Interviewer: A phenylalanine sits on a strand at this site, on a protein kinase domain-containing protein from Eurotiomycetes. The target sequence is: MYENSSVTLAEFVHSDGTRVTDKIIGVGGTGIVIQKGQYAIKIPRLTREFDDDGGVALDESLVPKEGEYDLLADLVGSLERERAIYKRLGSHPSIMRCYNLSSADPSIQMDLIVNGDLRHYLAALETPPGKKTQLSWLINMAQTLAYIHQRRVIVADIRLDNLLVDDQLTIKFTDFGESTLMPLHWDLQGDDGDGYSILTDIGQFGAIMFEIVTGQRCKFDPMQDWKDAGDPTTSPRRDTLPTTSNVWLGHIIEKCWTQDFSSANDLAAELEQVIVRED

The starting minibinder is: DRELYEILREYVPVIRYRDKSNDLEEIAKKLQSALPDDSDITFELFDDFGFILIEDDDGDNVALIFK

Predicted complex (target, then binder):
Amino acid sequence: MYENSSVTLAEFVHSDGTRVTDKIIGVGGTGIVIQKGQYAIKIPRLTREFDDDGGVALDESLVPKEGEYDLLADLVGSLERERAIYKRLGSHPSIMRCYNLSSADPSIQMDLIVNGDLRHYLAALETPPGKKTQLSWLINMAQTLAYIHQRRVIVADIRLDNLLVDDQLTIKFTDFGESTLMPLHWDLQGDDGDGYSILTDIGQFGAIMFEIVTGQRCKFDPMQDWKDAGDPTTSPRRDTLPTTSNVWLGHIIEKCWTQDFSSANDLAAELEQVIVRED
Amino acid sequence: DRELYEILREYVPVIRYRDKSNDLEEIAKKLQSALPDDSDITFELFDDFGFILIEDDDGDNVALIFK
Repeated sequence: MYENSSVTLAEFVHSDGTRVTDKIIGVGGTGIVIQKGQYAIKIPRLTREFDDDGGVALDESLVPKEGEYDLLADLVGSLERERAIYKRLGSHPSIMRCYNLSSADPSIQMDLIVNGDLRHYLAALETPPGKKTQLSWLINMAQTLAYIHQRRVIVADIRLDNLLVDDQLTIKFTDFGESTLMPLHWDLQGDDGDGYSILTDIGQFGAIMFEIVTGQRCKFDPMQDWKDAGDPTTSPRRDTLPTTSNVWLGHIIEKCWTQDFSSANDLAAELEQVIVRED
Repeated sequence: DRELYEILREYVPVIRYRDKSNDLEEIAKKLQSALPDDSDITFELFDDFGFILIEDDDGDNVALIFK
């Protein structure tokens, strides 16, 4: 028996009500990413429903009536929080640069990265990258994660889709829409009040390690076992994650998933000890 | 002229789904076959709703929003 579906037709619009006509290269929970020349620009995710004639309806969704939820203000607030994270992180070679942090514009202007995200980049390769390349990427990403944590940011959404591959084949962190900006005095061993922590970031890092080295999908969801257990008492169950037996770097992946690293610096240090033989 | 809108308005009344996580990709595949060859179709799934985004070469876009 079917439920009543709720499907509507809409178009994306700018905050001034004009149509978005630039190529949309990403859609997220609070923003969309459009391409303008050499730039990728994240703007509020605003839609306008078509009227009965397919014309432009008056834009009541952007101007709330008294007492109504102000969607535009909420979306702008989310982008302002993400902009604050980019400000906190500053310039770093493995973090995407936001060019417009000095303006009040509720957008995030970045370079367009032609190679795109790491998930699609790896899927397009005829052969997987060699172990030296994989290890070099993992070391750099772990060191960058340590830098992010030292600046009191929890990434919270570490996955291949949020890592970009630049034209020098450098991996860059991007998309802090789910991330948490913690106070500068925050104790690195705490959580963000929703259960995310540097340890859950390291757990998700283990999942991207598994995906890179095996080519198989892997998701680490710090909150999924709470939903399945009915009693939100602990971290994800290990039996929802793949075996690391006979997996290259499997012992390091296992340590990510069993909270055996106390910091991303410790993770990076262990990756740095790995030896890859050419012959 | 909104060619994408005119095509899609005929499909909306007949779209049925039970579970966005299982059905959204199949709906997107069916739409791909019904749209002009130069249409770019993507979809995204969130906890509360889903999107199917259709774009043409001229920069027109239409989103189907599944709540």

How do they meet?

Designer: The binder's third strand pairs with the backbone of target Thr8 and Ala10. Its sheet covers that phenylalanine, target Phe12, and its first helix lies over target Val7, Leu9 and Phe50. Every structure, gain, loss and tie here is computed rather than measured.

Interviewer: Does the Asp23 to Thr variant outperform the starting binder?

Designer: Yes, it is predicted to, and it becomes the incumbent. In this loop, aspartate has no lasting target contact and threonine only grazes target Tyr2. Binder Arg16 gains a hydrogen bond to the backbone of target Val7, but other bonds disappear, so the benefit may be indirect.

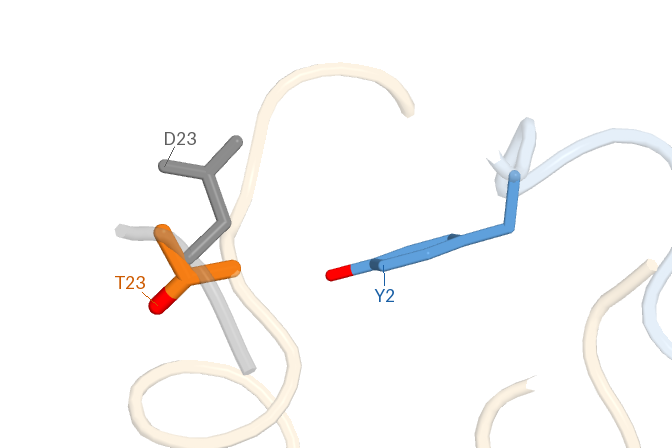
Asp23 to Thr beside target Tyr2, with the old side chain gray, the new one orange and the target blue. These views use one predicted model apiece and draw its polar contacts as dashes; a bond that most other predictions lack is treated as absent in the text.

Interviewer: What happens to binding with Asp48 to His and Phe66 to Leu?

Designer: Predicted binding deteriorates sharply. Loop position 48 loses only faint contacts. On the third strand, Phe66 touches target Tyr2, Asn4 and Val7, whereas leucine meets target Thr8, Ala10 and Glu49 in a shifted pose. The ring may help hold the target's N-terminal stretch, though neither replacement is isolated.

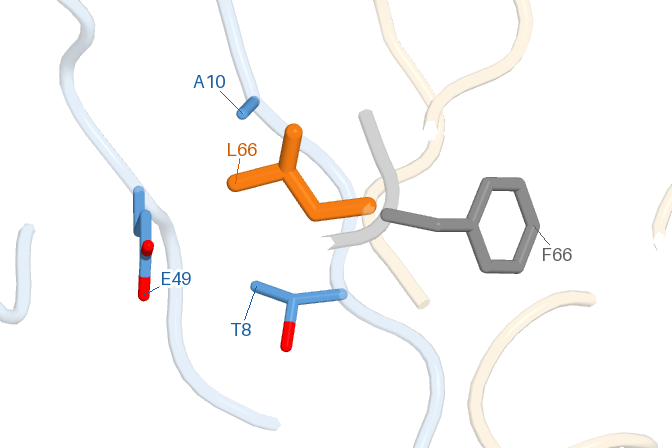
Phe66 to Leu with target Thr8, Ala10 and Glu49, the old binder laid onto the new pose.

Interviewer: Which way does binding move with Ile15 to Asp and Glu44 to Gln?

Designer: Steeply downward, in the prediction. Helix position 15 loses target Asn4 and Val7, strand position 44 loses target Val27, and the pose shifts. A charged aspartate plausibly makes a poor neighbour for valine.

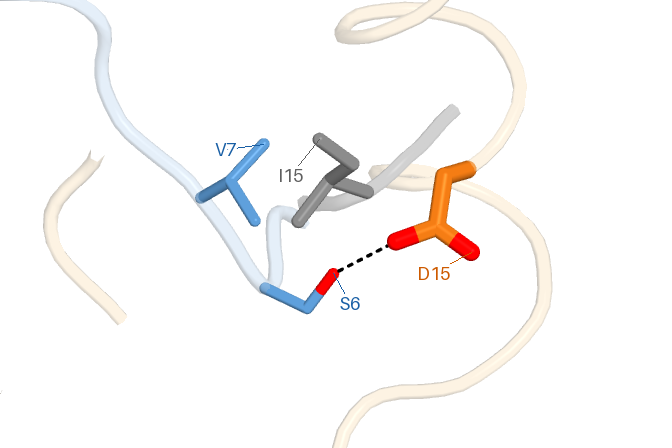
Ile15 to Asp with target Ser6 and Val7, the old binder laid onto the new pose.

Interviewer: Does combining Asp1 to Ser, Leu24 to Gln and Phe51 to Arg beat the incumbent?

Designer: No, it is predicted to underperform badly, and the binder cannot be placed reliably. In the incumbent, these residues meet target Arg19, Tyr2 and Arg45 respectively, the first through a salt bridge. Arginine on the second strand might repel target Arg45, but that is conjecture.

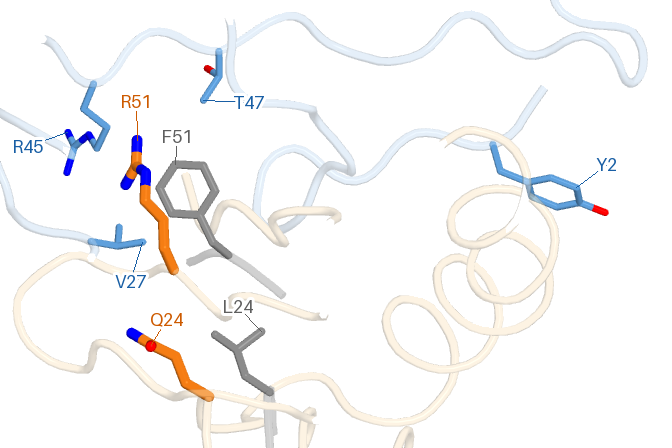
Phe51 to Arg and Leu24 to Gln with target Tyr2, Val27, Arg45 and Thr47.

Interviewer: What comes of Tyr5 to Phe, Ile15 to Leu and Asp48 to Glu?

Designer: Predicted binding improves, and all three join the incumbent. Helix position 5 sheds its hydroxyl but stays against hydrophobic target Leu9 and Phe50. Neither Leu15 nor Glu48 steadily touches the target. The pose shifts and binder Arg2 gains a salt bridge to target Glu11, so the credit cannot be assigned.

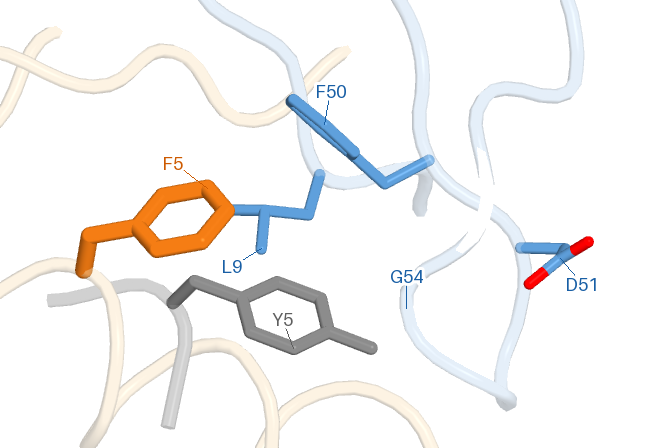
Tyr5 to Phe with target Leu9, Phe50, Asp51 and Gly54.

Interviewer: In which direction does Asn22 to Gln take binding?

Designer: No directional change is predicted, so the incumbent stays. Neither amide holds a contact with the target from this loop position.

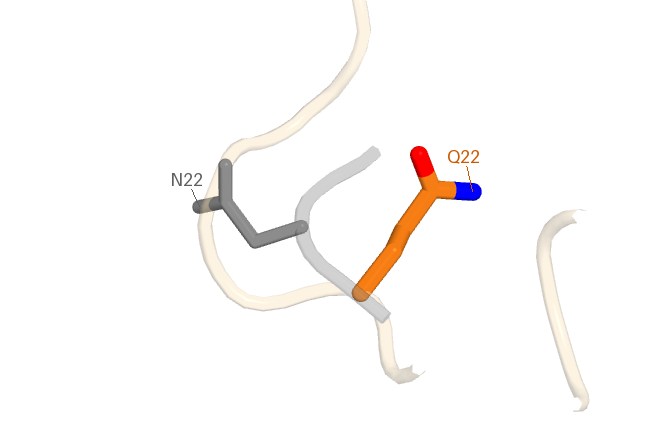
Asn22 to Gln, with no target residue near enough to draw.

Interviewer: Does a variant with Arg9 to Leu, Ser21 to Thr and Glu55 to Gln do better?

Designer: No, it is expected to perform like the incumbent and is set aside. The helix leucine keeps target Leu9 and adds target Asp52 and Gly54, while loop position 21 loses a faint contact. On the second strand, Gln55 hydrogen-bonds to the backbone of target Ile24. These extra contacts bring no net predicted gain.

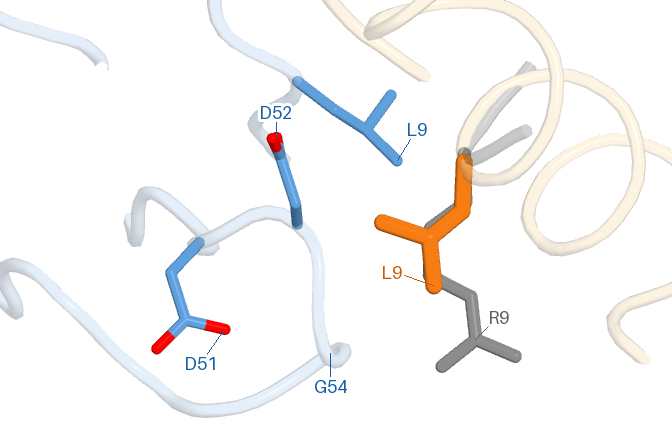
Binder Arg9 to Leu with target Leu9, Asp51, Asp52 and Gly54.

Interviewer: What happens when the binder carries Val12 to Tyr?

Designer: Modelled binding deteriorates greatly. This helix valine rests against target Val7. Tyrosine adds a hydrogen bond to that residue's backbone and reaches target Thr8 and Leu9, but binder Arg9 and Pro13 lose contacts. I infer that the ring is too bulky for the helix to sit well.

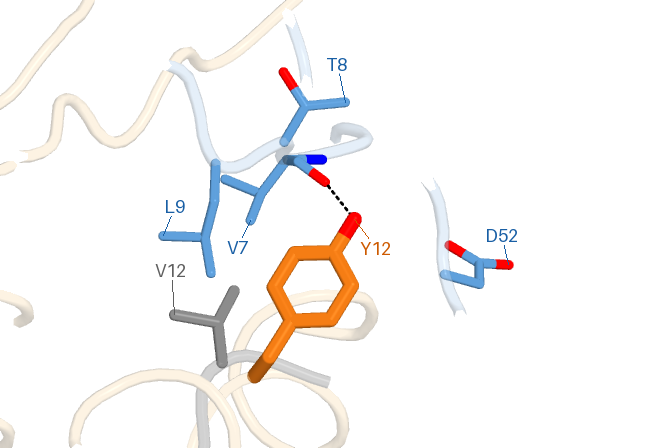
Val12 to Tyr with target Val7, Thr8, Leu9 and Asp52.

Interviewer: What is the direction for Arg16 to Gly, Phe46 to Val and Val62 to Lys?

Designer: Far downward, by prediction, with a shifted pose. Glycine loses the arginine's salt bridge to target Asp52 and its hydrogen bond to target Val7, and may loosen the helix. In the sheet, Val46 still touches target Val27, while Lys62 brings a charge beside hydrophobic target Leu9 and Phe50. Any of them could contribute.

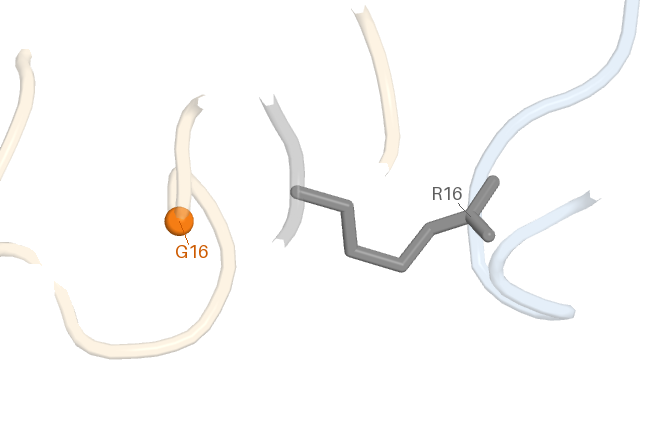
Arg16 to Gly, the old binder laid onto the new pose, with no target residue near enough to draw.

Interviewer: Does Glu55 to Gln with Val62 to Phe outperform the incumbent?

Designer: Yes, in the prediction, and both are carried forward. Where glutamate only brushes the target, glutamine bonds to the backbone of target Ile24. Phe62 keeps target Leu9 and extends to target Glu11. Gln55 also appears in an earlier tie, which hints that the ring matters, but neither replacement is seen alone.

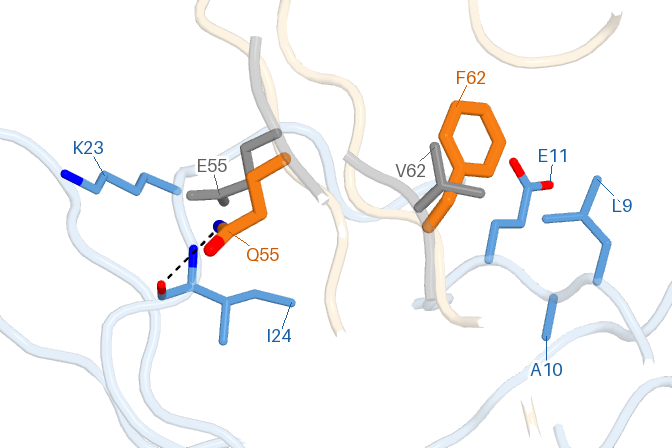
Val62 to Phe and Glu55 to Gln with target Leu9, Ala10, Glu11, Lys23 and Ile24.

Interviewer: How does binding respond to Arg18 to Asn and Asp60 to Asn?

Designer: It is predicted to stay level, and neither is kept. Helix position 18 stays off the target. On the third strand, position 60 trades a salt bridge with target Arg19 for a hydrogen bond, suggesting that the charge is dispensable.

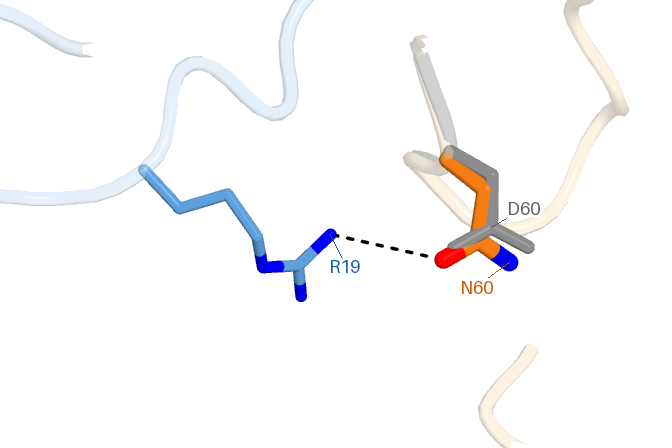
Asp60 to Asn with target Arg19.

Interviewer: Which way does it go with Leu53 to Tyr, Asn61 to Thr and Phe66 to Met?

Designer: Computed binding falls a long way. Within the sheet, Tyr53 gives up target Phe12 and bonds to the backbone of target Ile24, as binder Gln55 loses that bond. Thr61 keeps the hydrogen bond to target Val20 but loses target Asp22 and Ile24. Met66 retains the ring's partners, so the trouble may lie at 53 or 61.

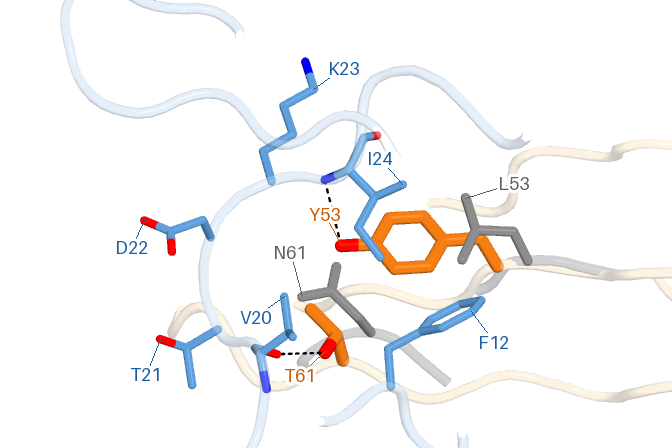
Asn61 to Thr and Leu53 to Tyr with target Phe12 and Val20 through Ile24.

Interviewer: Is Ser21 to Thr with Ala63 to Ile an advance on the incumbent?

Designer: No, they are predicted to perform alike, so the incumbent stands. Loop position 21 only skims the target either way. Ile63 preserves the strand pairing with target Ala10 and reaches target Thr47, but binder Leu53 loses target Phe12.

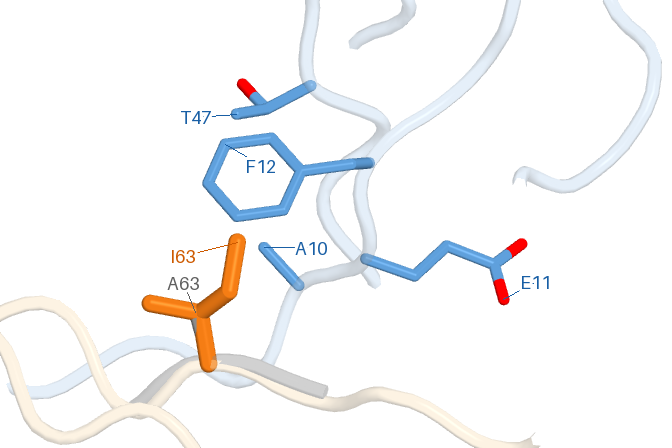
Ala63 to Ile with target Ala10, Glu11, Phe12 and Thr47.

Interviewer: What happens with Arg16 to Ser and Leu64 to Arg?

Designer: Predicted binding deteriorates severely, and the pose moves. The short serine loses the bonds to target Val7 and Asp52. On the third strand, Leu64 covers target Leu9, whereas arginine meets target Val7 instead. Losing either the polar anchor or the hydrophobic cover could explain it.

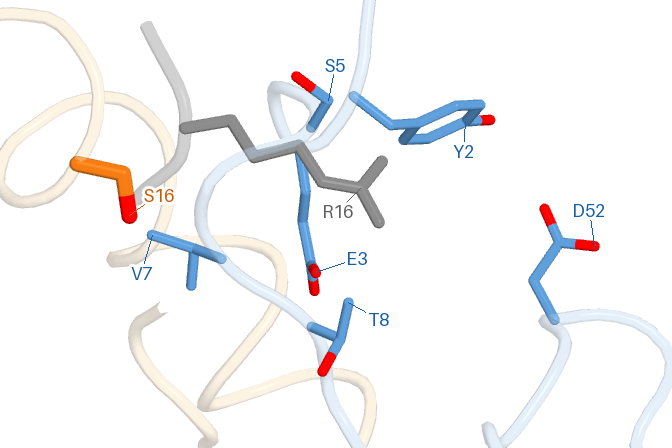
Arg16 to Ser with target Tyr2, Glu3, Ser5, Val7, Thr8 and Asp52.

Interviewer: And the direction for Val12 to Arg, Arg16 to Lys and Ala63 to Ile?

Designer: Downward: modelled binding deteriorates. Arg12 takes over the bonds to target Val7 and Asp52, Lys16 makes only glancing contacts, and Ile63 keeps the strand pairing. Supplying those bonds from one helical turn earlier apparently does not replace the original valine and arginine.

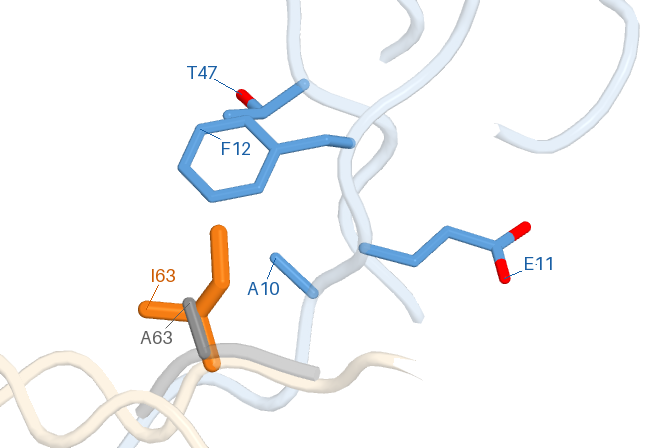
Ala63 to Ile in this variant, with target Ala10, Glu11, Phe12 and Thr47.

Interviewer: Does Ala63 to Ile alone outperform the incumbent?

Designer: No, predicted binding is about the same, and alanine stays. Isoleucine adds contact with target Ala10 and Thr47, while binder Lys67 loses its salt bridge to target Glu49. That points to positions 12 and 16 as the likely source of the previous decline.

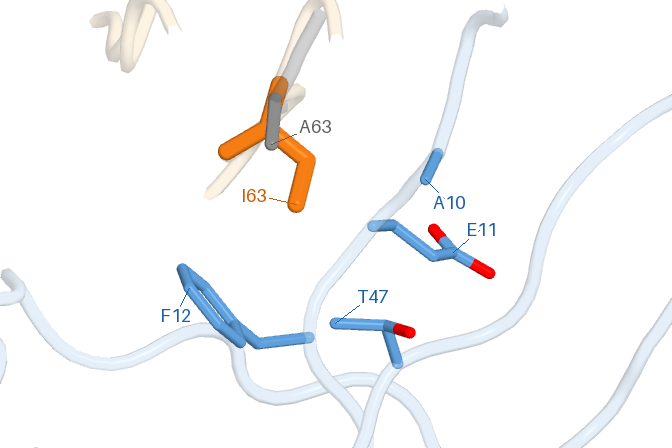
Ala63 to Ile alone, with target Ala10, Glu11, Phe12 and Thr47.

Interviewer: What becomes of binding with Val12 to Phe and Phe49 to Trp?

Designer: It is predicted to deteriorate greatly. Binder Phe12 touches target Val7 and Thr8, but binder Arg16 loses its hydrogen bond to that valine. In the loop, Trp49 keeps target Gly28, Gly29 and Arg45 but loses target Val27. Crowding at 12 would fit the tyrosine and arginine variants, though tryptophan may share the blame.

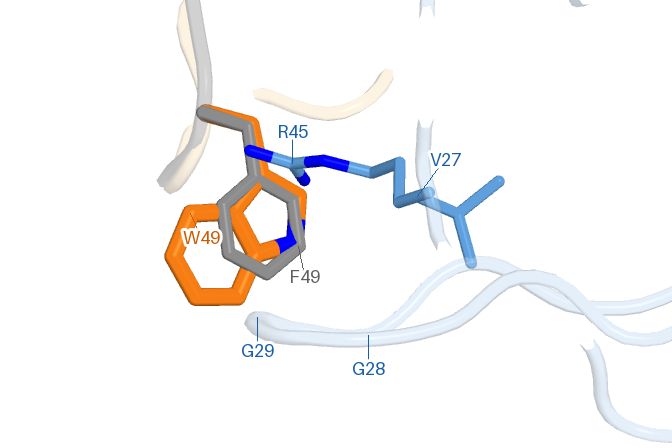
Phe49 to Trp with target Val27, Gly28, Gly29 and Arg45.

Interviewer: Which design comes out best overall?

Designer: The one carrying Tyr5 to Phe, Ile15 to Leu, Asp23 to Thr, Asp48 to Glu, Glu55 to Gln and Val62 to Phe. It is predicted to bind far better than the start, with a confidently modelled interface. Its sequence is: DRELFEILREYVPVLRYRDKSNTLEEIAKKLQSALPDDSDITFELFDEFGFILIQDDDGDNFALIFK

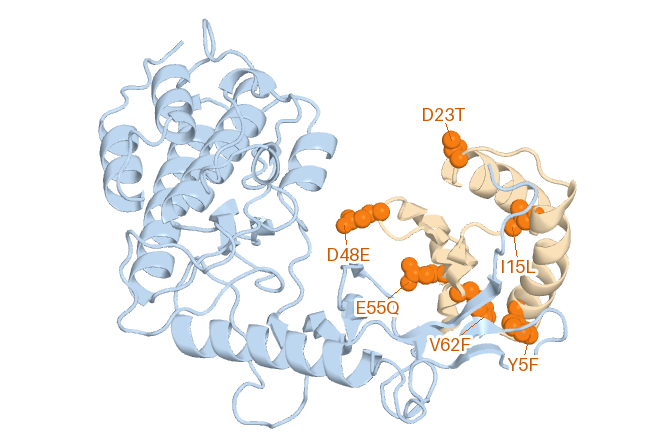
The final complex, with the target pale blue, the binder pale orange and side chains that differ from the start as orange spheres.

Interviewer: What does this target want from a binder?

Designer: The predictions favor a strand whose positions 63 and 65 pair with target Ala10 and Thr8, with either alanine or isoleucine at 63. Around it they favor hydrophobic cover: binder Phe5, Phe62 and Leu64 over target Leu9, binder Phe51 and Leu53 over target Phe12, binder Phe66 by target Tyr2 and Val7, and binder Phe49 along target Val27 to Gly29.

They also favor polar side chains that reach the target's backbone. Binder Gln55 bonds to target Ile24, binder Asn61 to target Val20 and Asp22, and binder Arg16 to target Val7 while also pairing with the charge of target Asp52.

Most of these preferences come from combined replacements, so they are inferences. The clearest caution is against bulk at binder position 12, where valine is favored even though tyrosine touches more of the target. The predictions also discourage shortening binder Arg16 or putting charges at the binder's hydrophobic positions 15, 51, 62 and 64.